# Antibody Fv variants against a plasmid stabilization protein

The target is a plasmid stabilization protein from the Parcubacteria group.

Target sequence: MNVQYREKALAQLLKLSLTERKRILDKIDFFAEQEQPLDFAKRLTGHESYRFRIGNYRAIFDIEEGEIVVLLVVKREGAYRNL

Starting Fv, with heavy chain (HC) and light chain (LC) each numbered sequentially: VH: DVQLQESGPSLVKPSQTLSLTCSVTGDSITSGFRSWIRKFPGNRLEYMGYVFHSGSADYNPSLKSRISITRDTSKNQYYLDLNSVTTEDTATYYCANNGIAYWGQGTLVTVSA VL: DIVLTQSPATLSVTPGNSVSLSCRASQSVSSMLHWYQQKSHESPRLLIKATKYRESGIPSRFSGSGSGTDFTLSINSVETEDFGMYFCQQSYSLPLTFGGGTKLEIK

Structure prediction before any mutation:
């Protein structure tokens, strides 16, 4: 499954340490390459979006036209405040 | 708008330490990471390293034994120290915010006896 | 280190024509590939961040595409102000690295 990053998610990734950035990017790619990527996700309560958990981070995403579209990459405490 | 300005000597003798300052206006250096990059004669760019907002630094392995990047958040400045320079360290030195977006004007440093 | 190979080294073009500049990475850099322009005696200027996102103030004739290891900067209808050096840079893995550049010159 292809992965796209919205500009806000990219801005968040670019502010992370390179080690954290690489870990997050690699994990999202790993999930996207599975036969059923949503098996690794949880749907957000009260939202149309999903999340991947990656250590202390959450990648908030939608499915659009068969692609994973990452909207946000945030620490777990702030995941809902940016929606 | 964000501005970066390099300052320091334009001439350094071999075996000395090259010390440069990056002064930042329009942005706080307490977020993201702050980088040093150099351009050699012949247009080759080399990423030297960065300091992260935590104070941690990471360096290009080719420079690791000679380089230090530090900061002073109260002055909104960060610094490059490159020890034991040779003529091969002659380059234009740039500071940059977050590694990709904003670059200073650059300062030519010549290493010559 | 991740090596970025830019081709061609020099590209001659008549203003008004379109061009594509290539950057190939020695291993995947995901979408963390950026494009810079540098004119003589100027600092590098960010054009495209993260493969395809044009920086504020960059003309729409510049566009980026690609993924993983193969990336392209396209300039539609080249203008005389576009001549100069173009560099790609990856921000995926340490150390951060630049391509060797493509010189865009008038034909």
């Amino acid at each position: 499954m292809n992965v796209q990053y919205r500009e806000k998610a990219l801005a968040q990734l670019l502010k992370l340490s390179l080690t954290e950035r690489k870990r997050i990017l690699d994990k999202i790619d790993f999930f996207a390459e599975q036969e059923q990527p949503l098996d690794f996700a949880k749907r957000l309560t009260g939202h149309e979006s999903y999340r991947f958990r990656i250590g202390n981070y959450r990648a908030i995403f939608d499915i659009e036209e068969g692609e994973i579209v990452v909207l946000l990459v945030v620490k777990r405490e702030g995941a809902y405040r940016n929606l | 708008d964000v501005q970066l300005q390099e300052s320091g000597p334009s001439l350094v003798k071999p075996s000395q330490t090259l010390s440069l300052t990056c002064s930042v206006t329009g942005d706080s250096i307490t977020s993201g990471f702050r980088s040093w990059i150099r351009k050699f004669p012949g247009n080759r760019l080399e990423y030297m390293g960065y300091v992260f907002h935590s104070g941690s630094a990471d360096y290009n392995p080719s420079l690791k034994s000679r380089i230090s990047i530090t900061r002073d958040t109260s002055k909104n400045q960060y610094y490059l120290d490159l020890n034991s320079v040779t003529t091969e360290d002659t380059a234009t030195y740039y500071c940059a915010n977050n590694g990709i977006a904003y670059w200073g004007q650059g300062t030519l440093v010549t290493v010559s006896a | 280190d991740i090596v970025l190979t830019q081709s061609p080294a020099t590209l001659s073009v008549t203003p008004g024509n379109s061009v594509s500049l290539s950057c190939r990475a020695s291993q995947s850099v995901s979408s963390m590939l950026h494009w810079y322009q540098q004119k003589s005696h100027e600092s590098p200027r960010l054009l495209i961040k993260a493969t395809k996102y044009r920086e504020s103030g960059i003309p729409s004739r510049f566009s980026g595409s690609g993924s993983g290891t193969d990336f392209t900067l396209s300039i539609n209808s080249v203008e005389t102000e576009d001549f100069g050096m173009y560099f790609c840079q990856q921000s995926y893995s340490l150390p951060l690295t630049f391509g060797g550049g493509t010189k865009l010159e008038i034909k």

Every structure and every change in binding described here is computed rather than measured.

## 1. LC M32Y

Would LC M32Y be predicted to engage the target better than the starting baseline?

Result: No, the baseline is strongly favored. LC Met32, in CDR-L1, packs against target Arg21 and Leu25, whereas the tyrosine variant cannot be placed with confidence. A rigid ring may not fit where flexible methionine does.

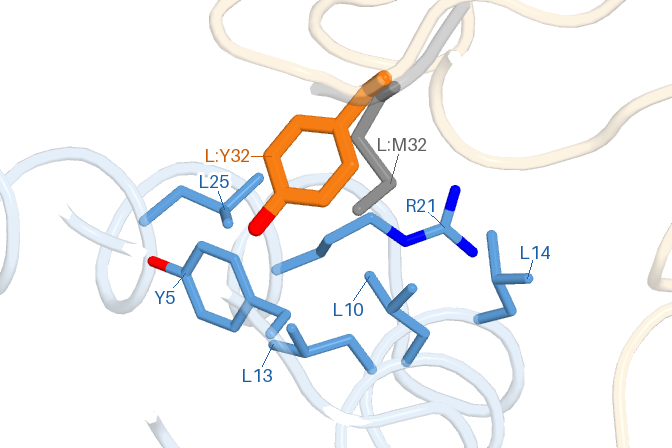
LC M32Y laid onto the baseline pose near target Arg21 and Leu25, with the old side chain gray, the new one orange and target residues blue. Only one of the repeated predictions is pictured each time, with dashes for its possible hydrogen bonds; the description keeps to bonds found in a majority of the models.

## 2. HC I100Y/LC H34L

Is predicted binding better with HC I100Y/LC H34L?

Result: No, worse. HC Ile100 in CDR-H3 packs against target Leu14, which LC His34 grazes, and neither replacement keeps a steady contact. LC Ser91 also loses its side-chain hydrogen bond to target Arg21, although LC Ser30 gains one to target Asp29. Either mutation could be responsible.

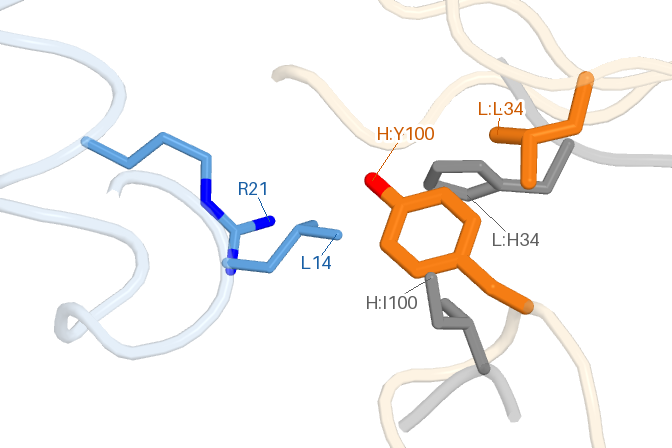
HC I100Y/LC H34L with target Leu14 and Arg21.

## 3. LC M32D

Does LC M32D raise, lower or preserve predicted binding?

Result: It lowers it sharply. Methionine's packing on target Arg21 and Leu25 gives way to an uncertain binding mode. Aspartate might pair with arginine, but it is short and costly to bury beside leucines. Together with the tyrosine result, this suggests a need for a flexible, nonpolar side chain.

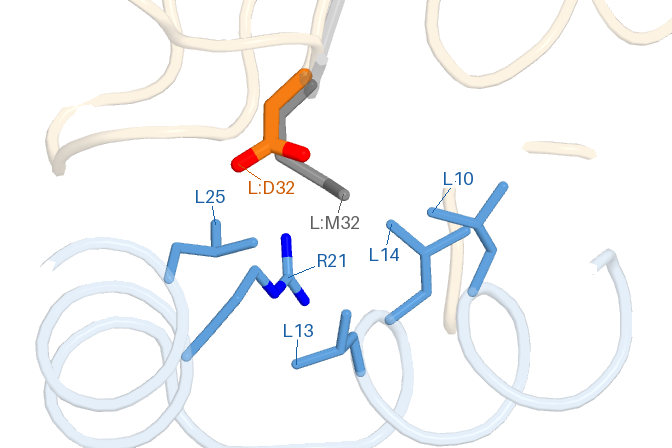
LC M32D laid onto the baseline pose near target Leu13, Leu14, Arg21 and Leu25.

## 4. LC K52R/S91K

Would dropping LC K52R/S91K mean missing a better predicted binder?

Result: No, it fares far worse. In the baseline, LC Lys52 hydrogen-bonds to target Gln4, and LC Ser91 to target Arg21 through both backbone and side chain. The variant yields no reliable complex. A lysine beside Arg21 could bring crowding and repulsion, but its effect is not isolated.

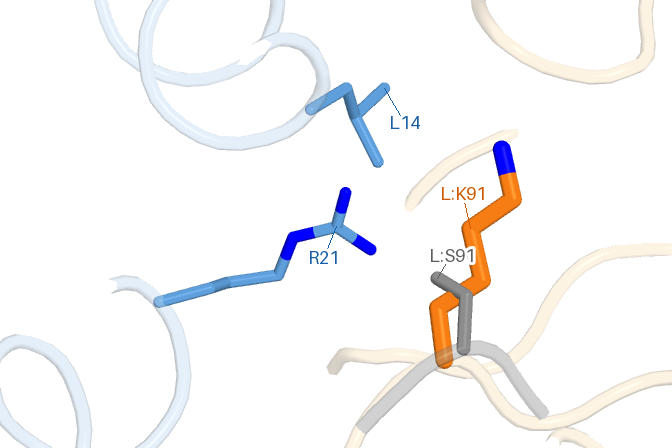
LC S91K laid onto the baseline pose near target Leu14 and Arg21.

## 5. HC Y50W

Would the predictions prefer HC Y50W over the baseline?

Result: No, the baseline wins by a wide margin. HC Tyr50 in CDR-H2 rests against target Leu18, and with tryptophan the docking becomes uncertain. LC Leu94 and Leu96 also gather around Leu18, so there may be no room for a larger ring.

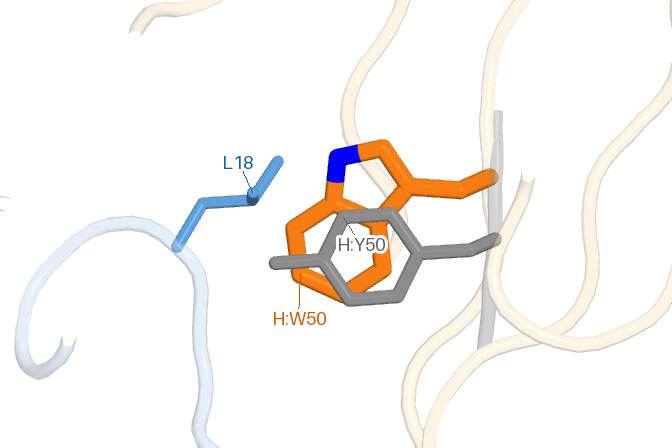
HC Y50W with target Leu18.

## 6. LC Y53F

Is the Fv expected to bind better with LC Y53F?

Result: Yes, better, and this becomes the baseline. LC Tyr53 in CDR-L2 hydrogen-bonds to the backbone of target Tyr5 and packs on target Leu10. Phenylalanine gives up that bond, keeps Leu10 and adds packing on target Glu7. Meanwhile LC Lys49 stops packing on Glu7, and LC Lys52 loses its bond to target Gln4. The hydroxyl may cost more to accommodate than its bond repays.

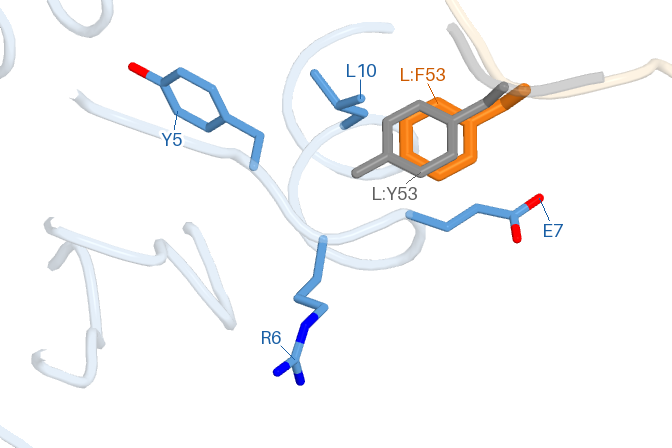
LC Y53F with target Tyr5, Arg6, Glu7 and Leu10.

## 7. HC F33Y/F52S

Is HC F33Y/F52S predicted to raise, lower or preserve binding?

Result: It lowers it greatly. Both phenylalanines, in CDR-H1 and CDR-H2, pack on the target loop at Leu16 and Ser17. HC Tyr33 stays on Ser17 and hydrogen-bonds to its backbone but leaves Leu16, while HC Ser52 makes no lasting contact. Lost nonpolar cover is a plausible cause, though the two mutations cannot be separated.

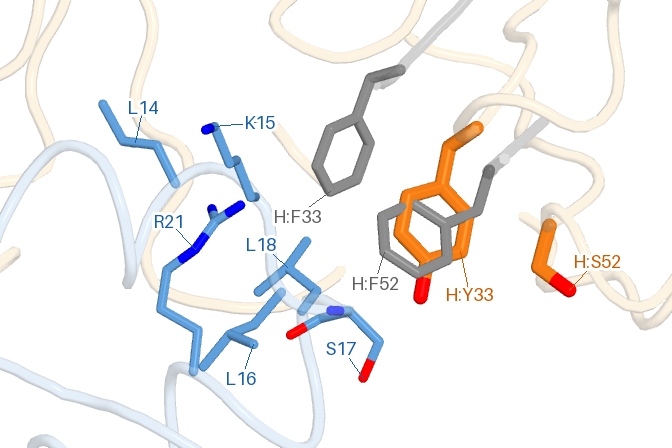
HC F33Y/F52S with target Leu16, Ser17 and Leu18.

## 8. LC Y92L

If LC Y92L were left out, would a better predicted binder be missed?

Result: No, computed binding declines. LC Tyr92 in CDR-L3 packs on target Lys22 and Leu25 and hydrogen-bonds to target Asp26. Leucine keeps the packing but cannot form the bond, which probably explains the decline. New contacts from HC Phe33 to target Lys15 and LC Ser30 to target Asp29 do not compensate.

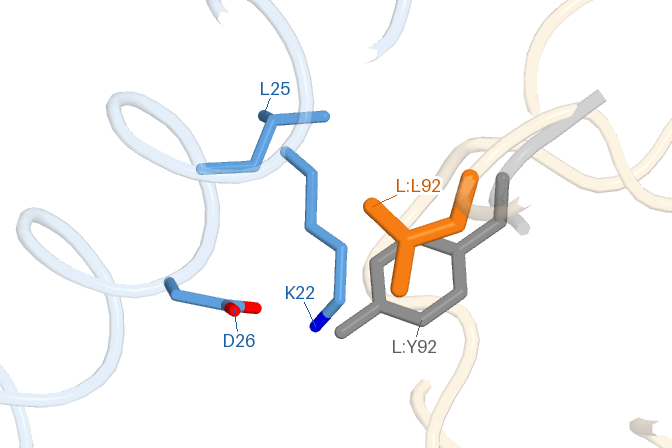
LC Y92L with target Lys22, Leu25 and Asp26.

## 9. LC S31I

Would LC S31I be favored over the baseline in the predictions?

Result: Yes, it is expected to bind better and is carried forward with LC Y53F. LC Ser31 in CDR-L1 only brushes target Tyr5 and Leu10, whereas isoleucine packs against Tyr5. LC Lys49 also gains packing on target Leu10, and LC Tyr92 on target Asp26. The larger nonpolar side chain seems to fill space that serine leaves open.

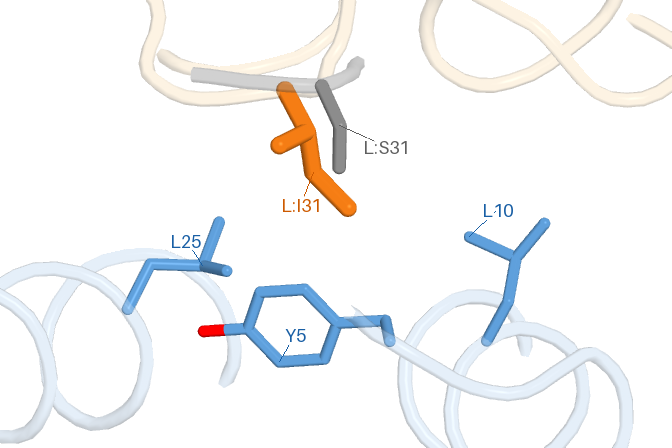
LC S31I with target Tyr5, Leu10 and Leu25.

## 10. LC L94H

Does modelled binding improve with LC L94H?

Result: No, it is about the same, so leucine stays. LC Leu94 in CDR-L3 packs on target Leu18, which histidine hardly reaches, while LC Met32 picks up target Leu10. HC Tyr50 and LC Leu96 may cover Leu18 well enough to make this contact dispensable.

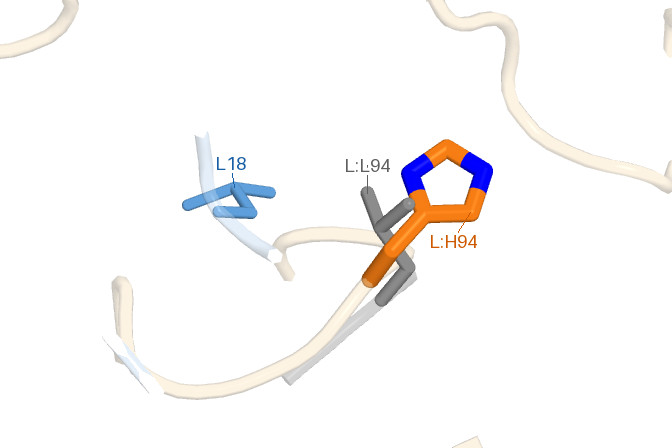
LC L94H with target Leu18.

## 11. LC F53N

Does LC F53N strengthen, weaken or preserve computed binding?

Result: It preserves it, and the baseline is unchanged. LC Phe53 lies against target Arg6, Glu7 and Leu10, while asparagine keeps only Leu10. A ring is apparently not essential here. The contacts do not explain why asparagine matches phenylalanine when tyrosine falls short.

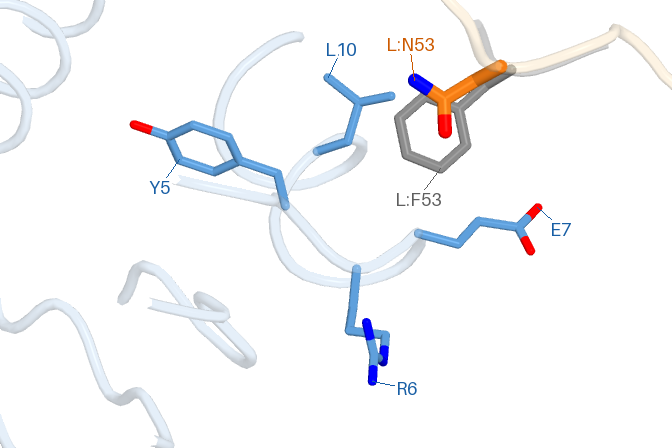
LC F53N with target Tyr5, Arg6, Glu7 and Leu10.

## 12. LC Y92R

Would setting LC Y92R aside mean overlooking a better predicted binder?

Result: No, it does much worse. Arginine keeps target Leu25 and forms salt bridges with target Asp26 and Asp29, but gives up tyrosine's packing on Lys22 and Asp26. LC Ser93 takes up Lys22, and LC Lys49 loses target Leu10. Exposed salt bridges compete with water and may be poor substitutes for a well-seated ring.

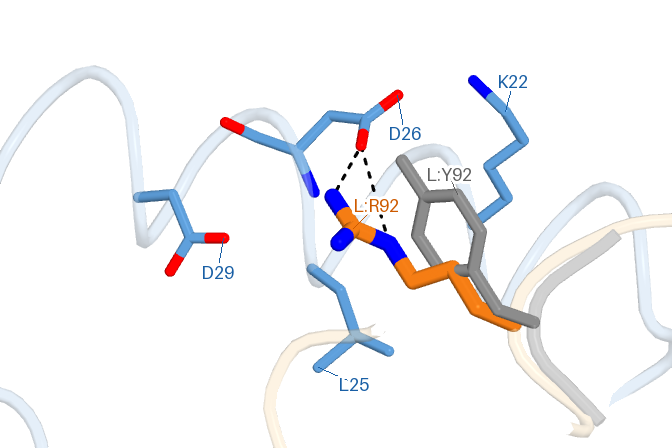
LC Y92R with target Lys22, Leu25, Asp26 and Asp29.

## 13. HC I100M

Would HC I100M be expected to engage the target better than the baseline?

Result: No, neither is favored, and isoleucine remains. Methionine does not hold isoleucine's contact with target Leu14, and LC Leu96 slips off target Leu18. The Leu14 contact from this position thus appears optional, and its loss alone probably does not explain variant 2.

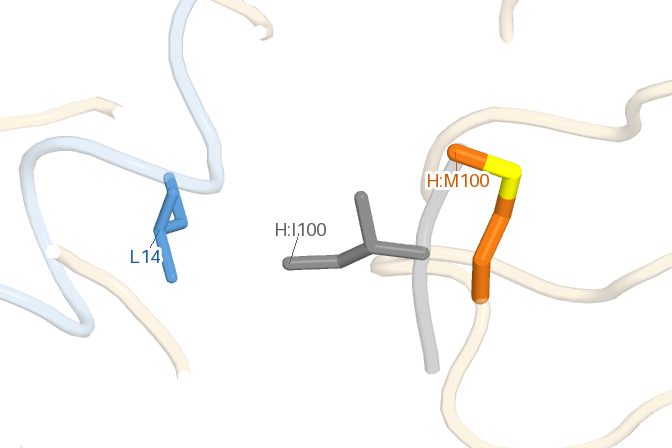
HC I100M with target Leu14.

## 14. LC S91R

Is the target predicted to be bound better with LC S91R?

Result: No, far worse. At this CDR-L3 position the backbone hydrogen bond to target Arg21 survives, but serine's side-chain bond is gone. LC Met32 loses target Leu13 and LC Lys49 loses target Leu10, though LC Ser93 gains target Lys22. As the lysine in variant 4 hints, a long, positive side chain probably crowds and repels Arg21.

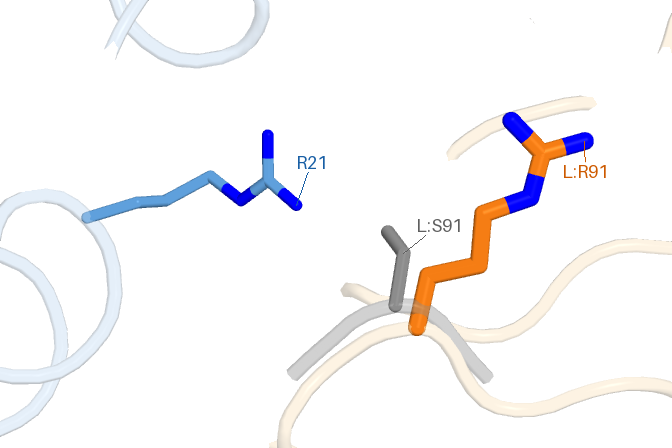
LC S91R with target Arg21.

## 15. LC I31L

Is LC I31L expected to raise, lower or maintain binding?

Result: It maintains it, so isoleucine is kept. Leucine also packs on target Tyr5 and adds target Leu25, while LC Lys49 loses target Leu10. Nonpolar bulk seems to matter more here than where the side chain branches.

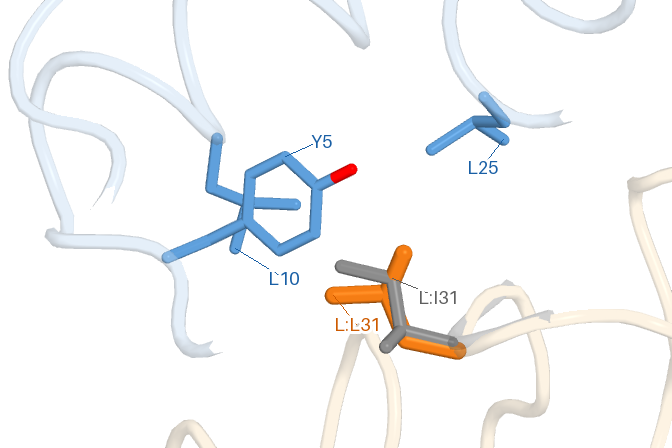
LC I31L with target Tyr5, Leu10 and Leu25.

## 16. HC A57T/LC K52N

Would omitting HC A57T/LC K52N mean passing over a better predicted binder?

Result: Yes, it is modelled to bind better, and both mutations join the baseline. HC position 57 in CDR-H2 has no steady target contact before or after, and LC position 52 in CDR-L2 only skims target Gln4 either way. LC Phe53 gains packing on target Tyr5, perhaps through a small loop adjustment. The mutated residues' own contacts do not explain the gain, and neither can be credited alone.

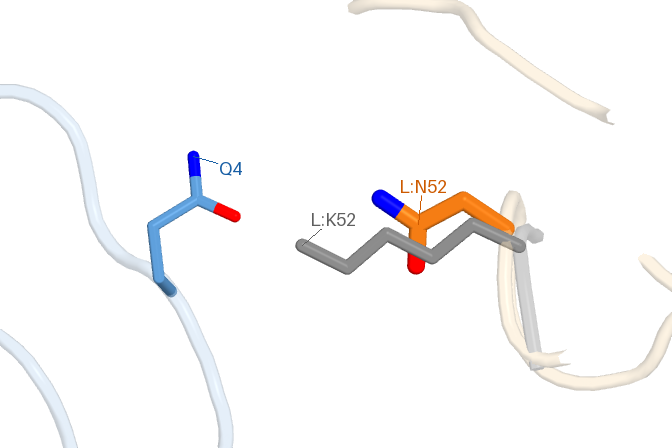
LC K52N with target Gln4.

## 17. LC Y92G

Would the modelling prefer LC Y92G to the baseline?

Result: No, the baseline is far ahead. LC Tyr92 packs on target Lys22 and Asp26 and hydrogen-bonds to Asp26, whereas glycine scarcely meets Lys22. LC Phe53 also loses target Tyr5. Removing both packing and bond plausibly explains why glycine costs more than leucine did.

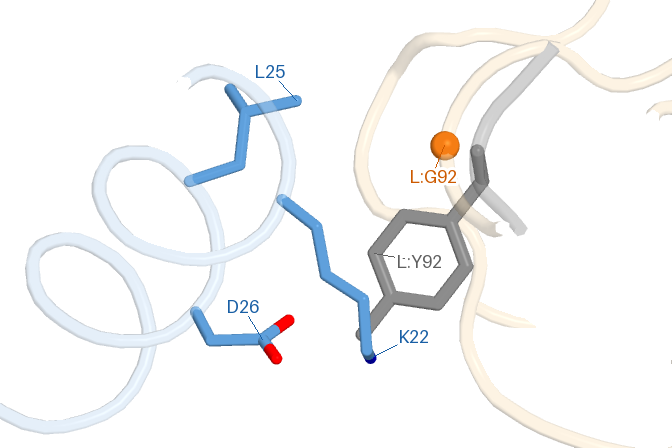
LC Y92G with target Lys22, Leu25 and Asp26.

## 18. LC F53A/Y92E

Does predicted binding improve with LC F53A/Y92E?

Result: No, it is much worse. LC Phe53 covers target Tyr5, Arg6, Glu7 and Leu10, and LC Tyr92 holds target Lys22 and Asp26. With both replaced, no dependable complex emerges. Alanine offers little surface and glutamate may repel Asp26 and Asp29, but their shares of the loss are unknown.

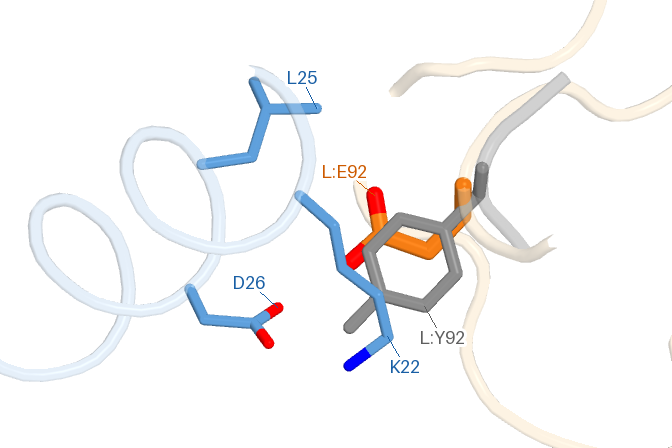
LC Y92E laid onto the baseline pose near target Lys22, Leu25 and Asp26.

## What this target wants from a binder

The best design is variant 16, carrying HC A57T and LC S31I/K52N/Y53F. It has a confidently modelled interface and is predicted to bind far better than the starting Fv.

Final sequence: VH: DVQLQESGPSLVKPSQTLSLTCSVTGDSITSGFRSWIRKFPGNRLEYMGYVFHSGSTDYNPSLKSRISITRDTSKNQYYLDLNSVTTEDTATYYCANNGIAYWGQGTLVTVSA VL: DIVLTQSPATLSVTPGNSVSLSCRASQSVSIMLHWYQQKSHESPRLLIKATNFRESGIPSRFSGSGSGTDFTLSINSVETEDFGMYFCQQSYSLPLTFGGGTKLEIK

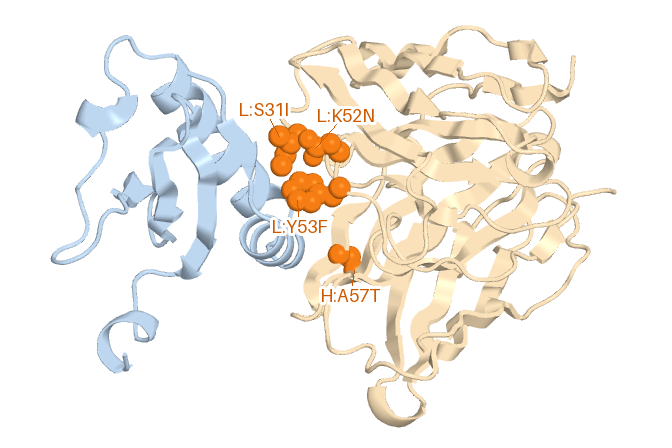
The whole final complex, with the target pale blue, the binder pale orange and side chains that differ from the start as orange spheres.

The predictions favor close, mostly nonpolar packing on the target's leucine-rich helices. Flexible LC Met32 lies against target Leu13, Leu14, Arg21 and Leu25. Small LC Ser91 leaves room for target Arg21 and bonds to it through the backbone. LC Tyr92 combines packing on target Lys22 with a hydrogen bond to target Asp26, and no tested replacement matches it. On the heavy chain, the predictions favor keeping Tyr50 against target Leu18, and the Phe33 and Phe52 pair over target Leu16 and Ser17.

Near target Tyr5 and Leu10, they favor isoleucine or leucine at LC 31, and phenylalanine or asparagine over tyrosine at LC 53. HC A57T and LC K52N are supported only as a pair. Histidine at LC 94 and methionine at HC 100 are tolerated without benefit.

The predictions disfavor tyrosine or aspartate at LC 32, tryptophan at HC 50, long positive side chains at LC 91, and trading the tyrosine at LC 92 for salt bridges or a smaller residue.